# Side-chain changes in a minibinder against a rhodanese-like protein

The target was a rhodanese-like domain-containing protein from Lactobacillales.

Target sequence: MKDEKANKDMVLVSTRSKKEYMGNISGYNYIKNTGEVKGAVYGKISKTSGDVAYLTNDDKTMKNPAEELKYWKDHGITPDKEVVFYCGTGWRATAAFFLAKEEGYNNVKIYDGGWYDWDKSHQKDPEKYPVQKGTPGTSSYKVYAGNEASR

Starting binder sequence: RFFEFKFFKNPNTKKILKKAEEIFKTEDDKEAKFDKIYELVKKYTKDYKEFLSLALFVFQKLFKV

This is the structural model for those sequences.
Amino acid sequence: MKDEKANKDMVLVSTRSKKEYMGNISGYNYIKNTGEVKGAVYGKISKTSGDVAYLTNDDKTMKNPAEELKYWKDHGITPDKEVVFYCGTGWRATAAFFLAKEEGYNNVKIYDGGWYDWDKSHQKDPEKYPVQKGTPGTSSYKVYAGNEASR
Amino acid sequence: RFFEFKFFKNPNTKKILKKAEEIFKTEDDKEAKFDKIYELVKKYTKDYKEFLSLALFVFQKLFKV
Repeated sequence: MKDEKANKDMVLVSTRSKKEYMGNISGYNYIKNTGEVKGAVYGKISKTSGDVAYLTNDDKTMKNPAEELKYWKDHGITPDKEVVFYCGTGWRATAAFFLAKEEGYNNVKIYDGGWYDWDKSHQKDPEKYPVQKGTPGTSSYKVYAGNEASR
Repeated sequence: RFFEFKFFKNPNTKKILKKAEEIFKTEDDKEAKFDKIYELVKKYTKDYKEFLSLALFVFQKLFKV
């Protein structure tokens, strides 16, 4: 997913943990840079790179998805859009993909390059592959897009 | 590290995984790959919890997680 210009009919959803989404950690020891694809919506799927904790019970069975689906609808992740899920390398995004397909989302895709691929592209061309850090709508929010790559 | 998902035993689990591995290795159309695996797992499961649990197990194995 090279050019993440927002289409008003498309939403990009990060299935990464909140700490990864805000740019506090990369989530993987082989990914040194932190940050997030600019414009991605926090998907509330995982608490670490190793789980999909918002979808599972304590015994690791799948929970009823009603709370997750309500969160999605409240945050613009809706069936009338093209919904594209991603994570660091791909596997957490498959959980969200399958939930969405089962719940009647008809136009769902996975960005399989994830943060790993976006970060590499950003380092070469930050204007074409912008990155964000912090929490959108707050003073912590920063975008790295034109004259400087995120470090 | 990654959590191992707990799921109800499905008698077709080995067959499903073998079929999913073949799709994952041989399907050139990336979008079709995930759709085909979705339909495969859905075909062999009875309810939502069984479906999502088995699907996640399959993908953890395919991503070698």

All structures and outcomes here were computed, and none was measured in an assay.

Candidate 1. The starting binder served as the template, the best design so far. Its loop residue Phe2, which grazed the target's Gly50, was changed to Val. This was predicted to be tolerated but brought no gain, so the template stood. Valine made the same glancing contact, suggesting that the ring had contributed little.

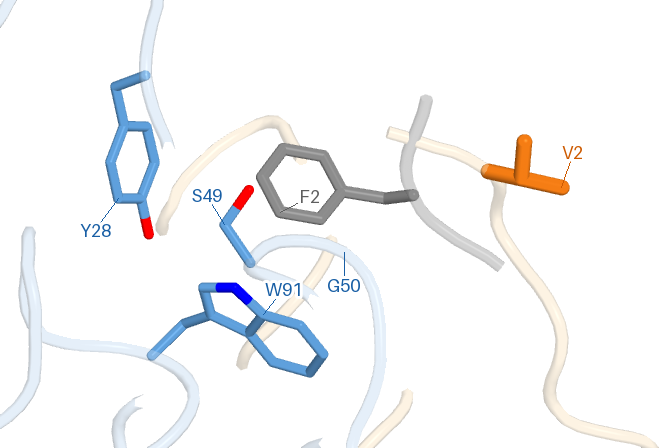
Phe2 to Val near the target's Tyr28, Ser49, Gly50 and Trp91, with the old side chain in gray, the new one in orange and target residues in blue. The close-ups each come from a single predicted structure, whose polar contacts are dashed; only those that persist from model to model count as bonds in the text.

Candidate 2. Tyr38 to Phe, in the binder's second helix, was combined with Tyr48 to Glu, in the third. Tyr38 had lain against the target's Phe98 and Lys101 and hydrogen-bonded to Glu102, while Tyr48 had covered Pro65 and Leu99. The pair was predicted to be damaging and was dropped. No reliable pose emerged, so the cause was uncertain, though the target's Glu102 and Glu103 may have repelled the new carboxylate.

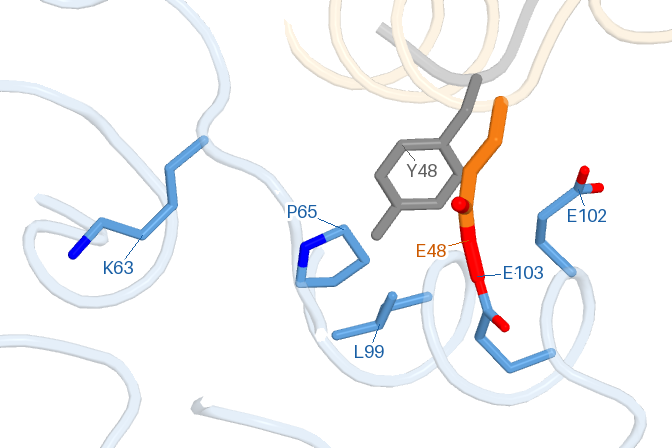
Tyr48 to Glu near the target's Lys63, Pro65, Leu99, Glu102 and Glu103.

Candidate 3. Tyr38 to Phe, removing the hydroxyl bonded to the target's Glu102, was paired with Lys49 to Gln, at a third-helix position that brushed the target's Met62. The changes were predicted to be tolerated and were not kept. Phe38 rested on the target's Phe98, Lys101 and Glu102, while Gln49 met Thr61 and Met62 and hydrogen-bonded to the latter's backbone. This made Glu48 the likelier source of the previous loss.

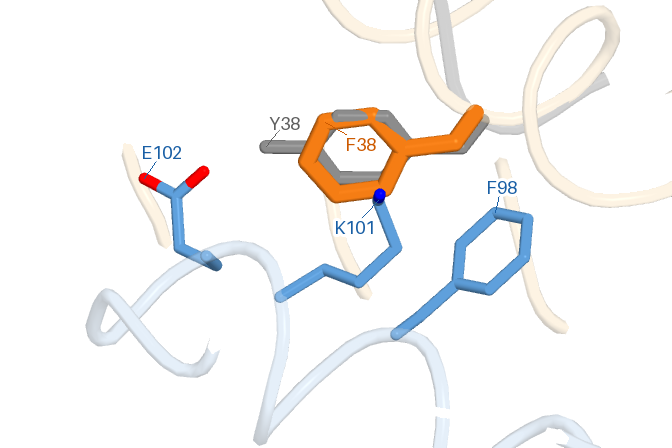
Tyr38 to Phe beside the target's Phe98, Lys101 and Glu102.

Candidate 4. Phe2 to Tyr accompanied Phe59 to Ile. Phe2 had skimmed the target's Gly50, and Phe59, in the third helix, had leaned on Thr94 and Phe98. Together they were predicted to be strongly advantageous, and this became the template. Tyr2 only grazed the target's Lys60, whereas Ile59 added Ala95 to the old contacts. The binder's Ile37 also reached the target's Phe98. A smaller, branched side chain may have let the helices settle closer, but neither change was tested alone.

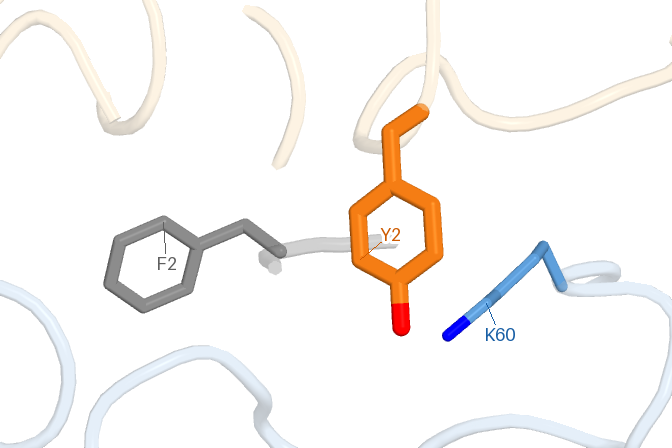
Phe2 to Tyr near the target's Lys60, with the old binder laid onto the new pose.

Candidate 5. Glu4 to Gln altered a loop residue with no steady contact, and Glu31 to Trp altered a second-helix residue lying against the target's Lys109. The combination, predicted to be damaging, was discarded. Gln4 brushed the target's Lys60 and Trp31 stayed on Lys109, but the binder's Lys30 no longer packed against the target's Asp112. Lost negative charge near these lysines, or the bulk of tryptophan, could have been responsible.

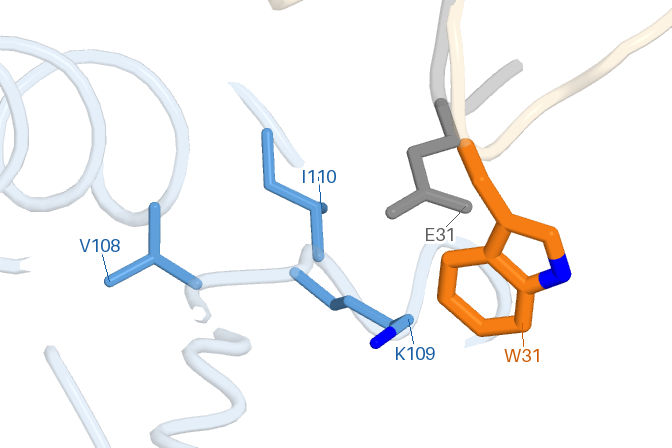
Glu31 to Trp beside the target's Val108, Lys109 and Ile110.

Candidate 6. Lys6, a loop residue without a lasting target contact in the template, was changed to Asp. The charge reversal was predicted to be tolerated and left the template in place. Aspartate found no partner either, which probably explained the indifference.

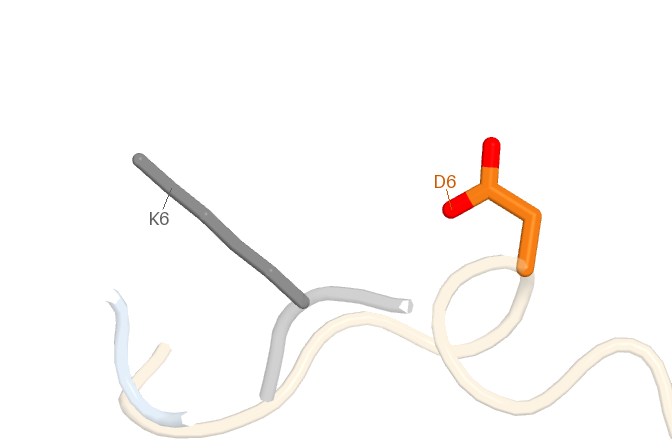
Lys6 to Asp, with the old binder laid onto the new pose and no target residue close enough to draw.

Candidate 7. Tyr48 to Leu replaced a ring that now touched the target's Pro65, Leu99 and Glu102. Predicted to be tolerated, it was not adopted. Leucine kept only the Pro65 contact, which the binder's Leu52 now shared. The position evidently did not require an aromatic ring.

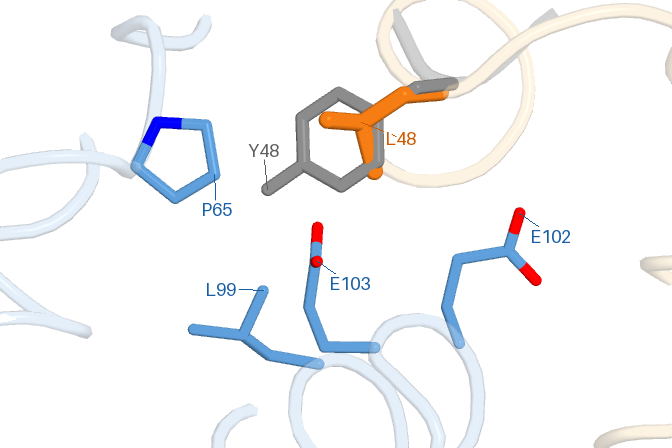
Tyr48 to Leu near the target's Pro65, Leu99, Glu102 and Glu103.

Candidate 8. Leu56, on the third helix against the target's Met62 and Ala95, was changed to Phe. This too was predicted to be tolerated, and the template stayed. The ring extended to the target's Val52 and Leu55, while the binder's Tyr48 left Leu99 and hydrogen-bonded to Glu103. The nonpolar patch appeared to have room for a larger residue without rewarding it.

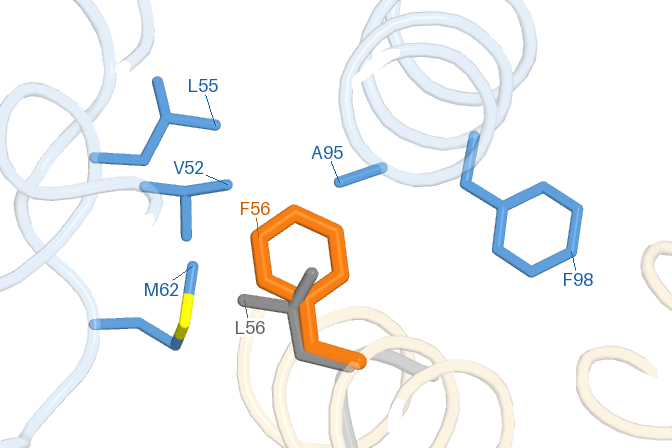
Leu56 to Phe among the target's Val52, Leu55, Met62, Ala95 and Phe98.

Candidate 9. Phe63 to Glu replaced a third-helix ring that rested on the target's Gly90 and Trp91. The change was predicted to be damaging and was rejected. Glutamate made no steady contact, and the binder's Ile59 lost the target's Ala95, although small contacts formed elsewhere. A charged, flexible side chain was probably a poor substitute for a flat ring against tryptophan.

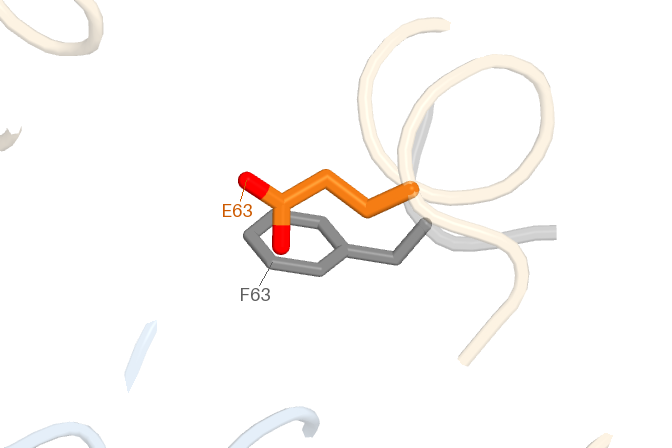
Phe63 to Glu, with the old binder laid onto the new pose and no target residue within drawing range.

Candidate 10. Tyr48, in contact with the target's Pro65, Leu99 and Glu102, was changed to Lys. This was predicted to be advantageous and was carried forward in a new template. Lysine lay along the target's Glu102 and Glu103 and formed a salt bridge with Glu103. Charge complementarity fitted the whole series here: neutral leucine matched tyrosine, positive lysine did better, and negative glutamate belonged to a pair that fared worse.

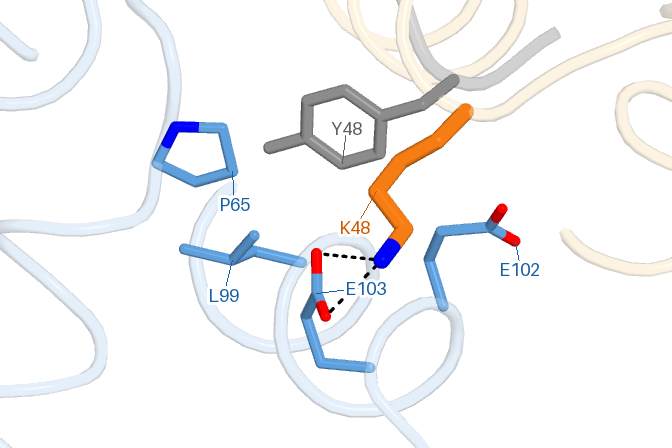
Tyr48 to Lys near the target's Pro65, Leu99, Glu102 and Glu103.

Candidate 11. Phe51 to Lys altered a third-helix residue seated on the target's Phe98 and Glu102. The result was predicted to be damaging, so Phe51 remained. The pose shifted, and Lys51 formed a salt bridge with the target's Glu102 while the binder's Lys42 lost its own. The binder's Ile37 also left the target's Phe98. Despite new loop contacts, the change seemed to trade one salt bridge for another at the cost of nonpolar packing.

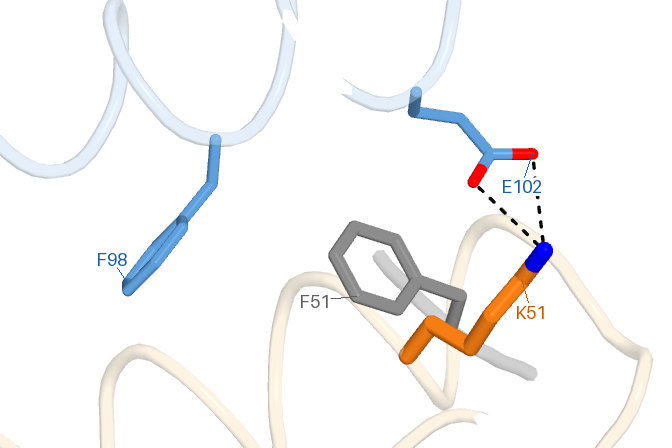
Phe51 to Lys beside the target's Phe98 and Glu102.

Candidate 12. Phe51 to His came with Leu56 to Ile. Phe51 had covered the target's Phe98 and Glu102, and Leu56 had touched Val52 and Met62. Jointly they were predicted to be damaging and were set aside. His51 scarcely reached the target's Glu102, and Ile56 met Met62 and Ala95. The binder's Ile37, Tyr38 and Lys42 each lost packing, though Glu31 and Leu52 gained some. A polar residue at 51 may again have loosened the interface, but a cost from Ile56 could not be excluded.

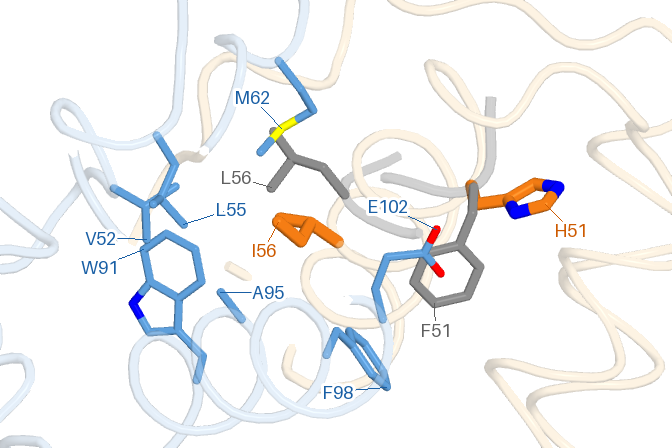
Phe51 to His and Leu56 to Ile among the target's Val52, Met62, Ala95, Phe98 and Glu102.

Candidate 13. Lys25, in the first helix and without steady target contact, was changed to Arg. The exchange was predicted to be tolerated and was not retained. Arginine preserved the charge and likewise stayed clear of the target, so little effect was to be expected.

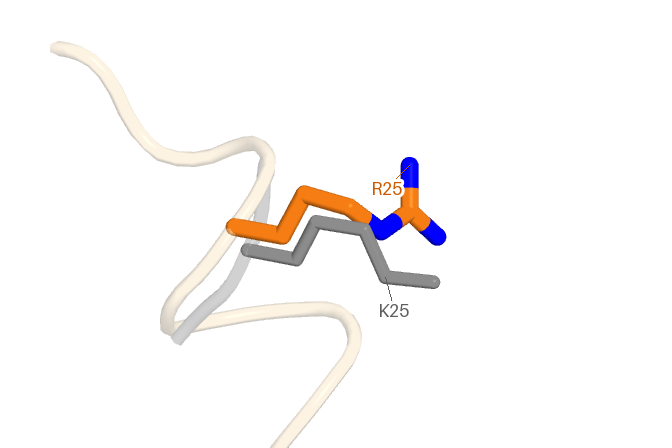
Lys25 to Arg, with no target residue near enough to draw.

Candidate 14. Ile59 to Val shortened a side chain nestled among the target's Trp91, Thr94, Ala95 and Phe98. It was predicted to be tolerated, and the template kept isoleucine. Valine gave up only Ala95, suggesting that either branched, nonpolar residue filled the site adequately.

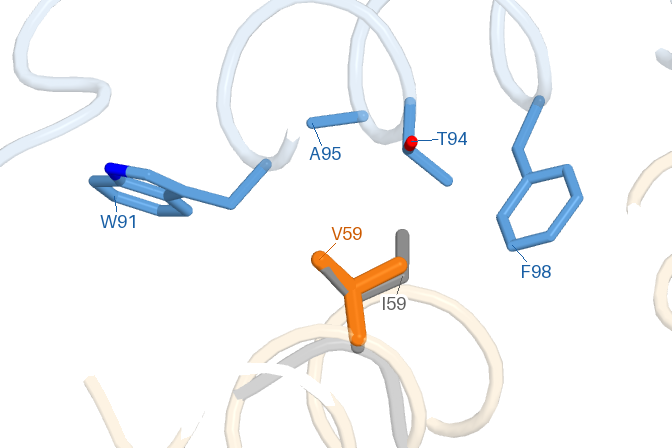
Ile59 to Val among the target's Trp91, Thr94, Ala95 and Phe98.

Candidate 15. Tyr38 to Phe was joined by Ala55 to Ser, in the third helix. Both old residues had touched the target's Phe98, and Tyr38 had also packed against Lys101 and Glu102, hydrogen-bonding to the latter. The pair was predicted to be advantageous and became the template. Both new residues kept that packing, without the hydrogen bond. The binder's Leu52 gained the target's Glu102, while Lys42 and Leu56 lost some packing. These contacts did not explain the gain, and neither change could be credited alone.

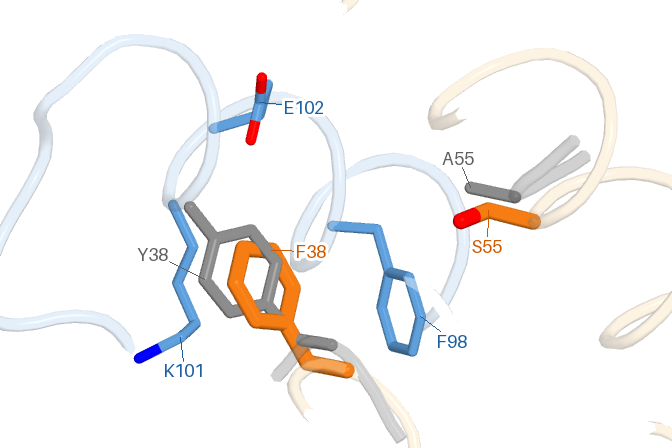
Tyr38 to Phe and Ala55 to Ser beside the target's Phe98, Lys101 and Glu102.

Candidate 16. Phe3 to Tyr was combined with Phe63 to Glu. Phe3, in a loop, had lain on the target's Lys60, and Phe63 on Gly90, Trp91 and Thr94. The outcome was predicted to be severely damaging, and both were discarded. Tyr3 held its contact, but Glu63 retained only the target's Trp91, which the binder's Val65 lost. Given candidate 9, the glutamate was the likelier cause.

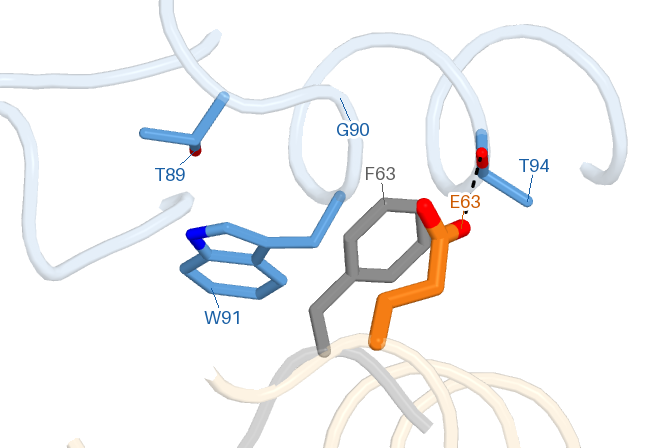
Phe63 to Glu near the target's Thr89, Gly90, Trp91 and Thr94.

Candidate 17. Phe34 to Val accompanied Phe63 to Tyr. Phe34, in the second helix, had contacted the target's Thr94, Phe97 and Ile110, while Phe63 had covered Gly90, Trp91 and Thr94. The two were predicted to be tolerated, without displacing the template. Val34 exchanged the target's Thr94 for Phe98, and Tyr63 stayed on Gly90 and Trp91 while hydrogen-bonding to Thr94. Keeping a nonpolar residue at 34 and a ring at 63 apparently sufficed.

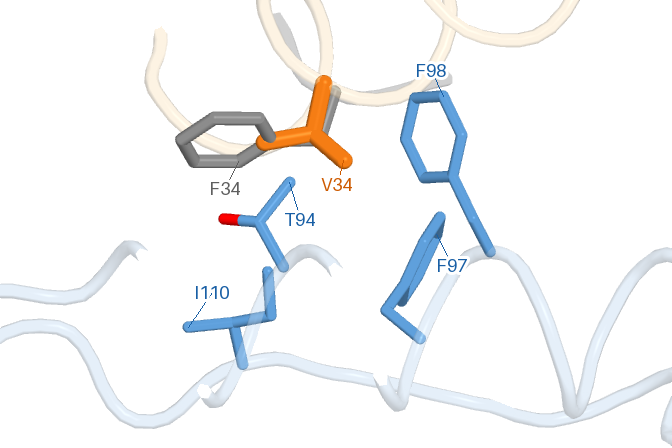
Phe34 to Val among the target's Thr94, Phe97, Phe98 and Ile110.

Candidate 18. Lys42, the second-helix residue salt-bridged to the target's Glu102, was changed to Arg. The change was predicted to be tolerated, and lysine stayed. Arginine formed the same bridge, suggesting that either positive group could serve.

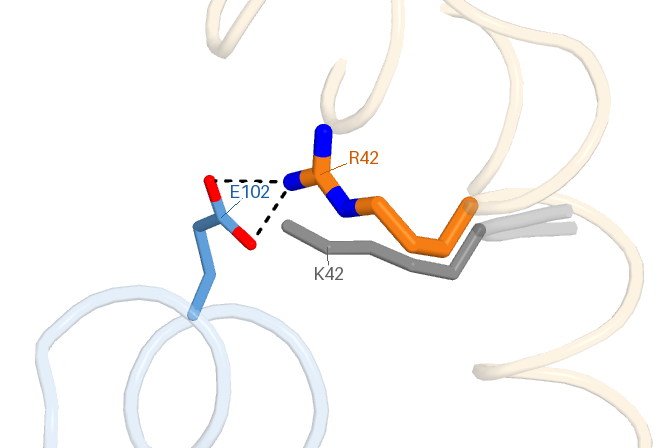
Lys42 to Arg beside the target's Glu102.

Candidate 19. Phe63 to Glu was made alone, removing the ring from the target's Gly90, Trp91 and Thr94. It was predicted to be severely damaging and was rejected. Glu63 held no lasting contact, and the binder's Ile59 lost the target's Trp91. Since tyrosine had been accepted here, the loss of aromatic packing was a plausible cause.

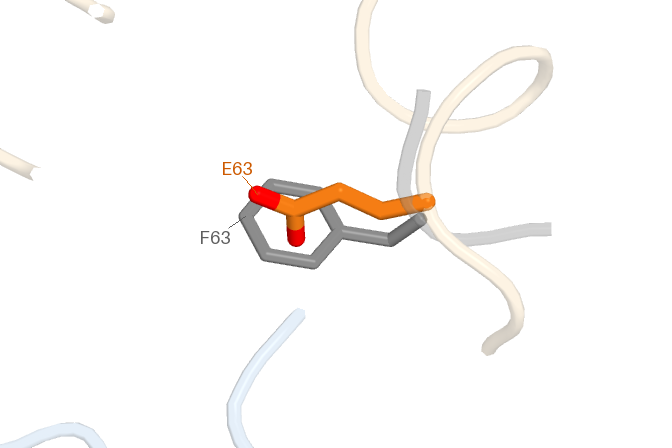
Phe63 to Glu, with the old binder laid onto the new pose and no target residue close enough to show.

The best design was candidate 15, which carried Phe2 to Tyr, Tyr38 to Phe, Tyr48 to Lys, Ala55 to Ser and Phe59 to Ile. It was predicted to be far better than the start, with a confidently modelled interface. In that model, Tyr2 lay on the target's Asp51 and hydrogen-bonded to Thr56.

Final binder sequence: RYFEFKFFKNPNTKKILKKAEEIFKTEDDKEAKFDKIFELVKKYTKDKKEFLSLSLFVIQKLFKV

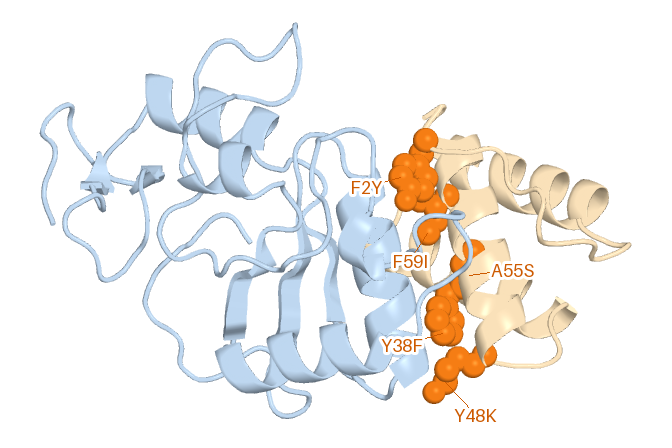
The final complex, with the target in pale blue, the binder in pale orange and the side chains that differ from the start as orange spheres.

The predictions favored a largely nonpolar face on the binder's second and third helices, laid over the target's Trp91, Thr94, Ala95, Phe97 and Phe98. Binder position 63 called for an aromatic ring, Phe or Tyr, and position 51 did best with Phe. Position 59 suited a branched Ile or Val. Position 38 accepted Phe or Tyr, 34 accepted Phe or Val, and 56 accepted Leu or Phe, while 55 held a small Ala or Ser against the target's Phe98.

Around this core, the predictions favored complementary charges: Lys48 against the target's Glu103, and Lys or Arg at 42 against Glu102. The best design also kept the binder's Asp35 paired with the target's Lys101, Lys30 with Asp112, and Glu31 beside Lys109. The clearest changes to avoid were Glu at 63 and Lys at 51, where a charge replaced a packed ring. Glu at 48, His at 51 and Trp at 31 were also suspect, although each was tried only alongside another change.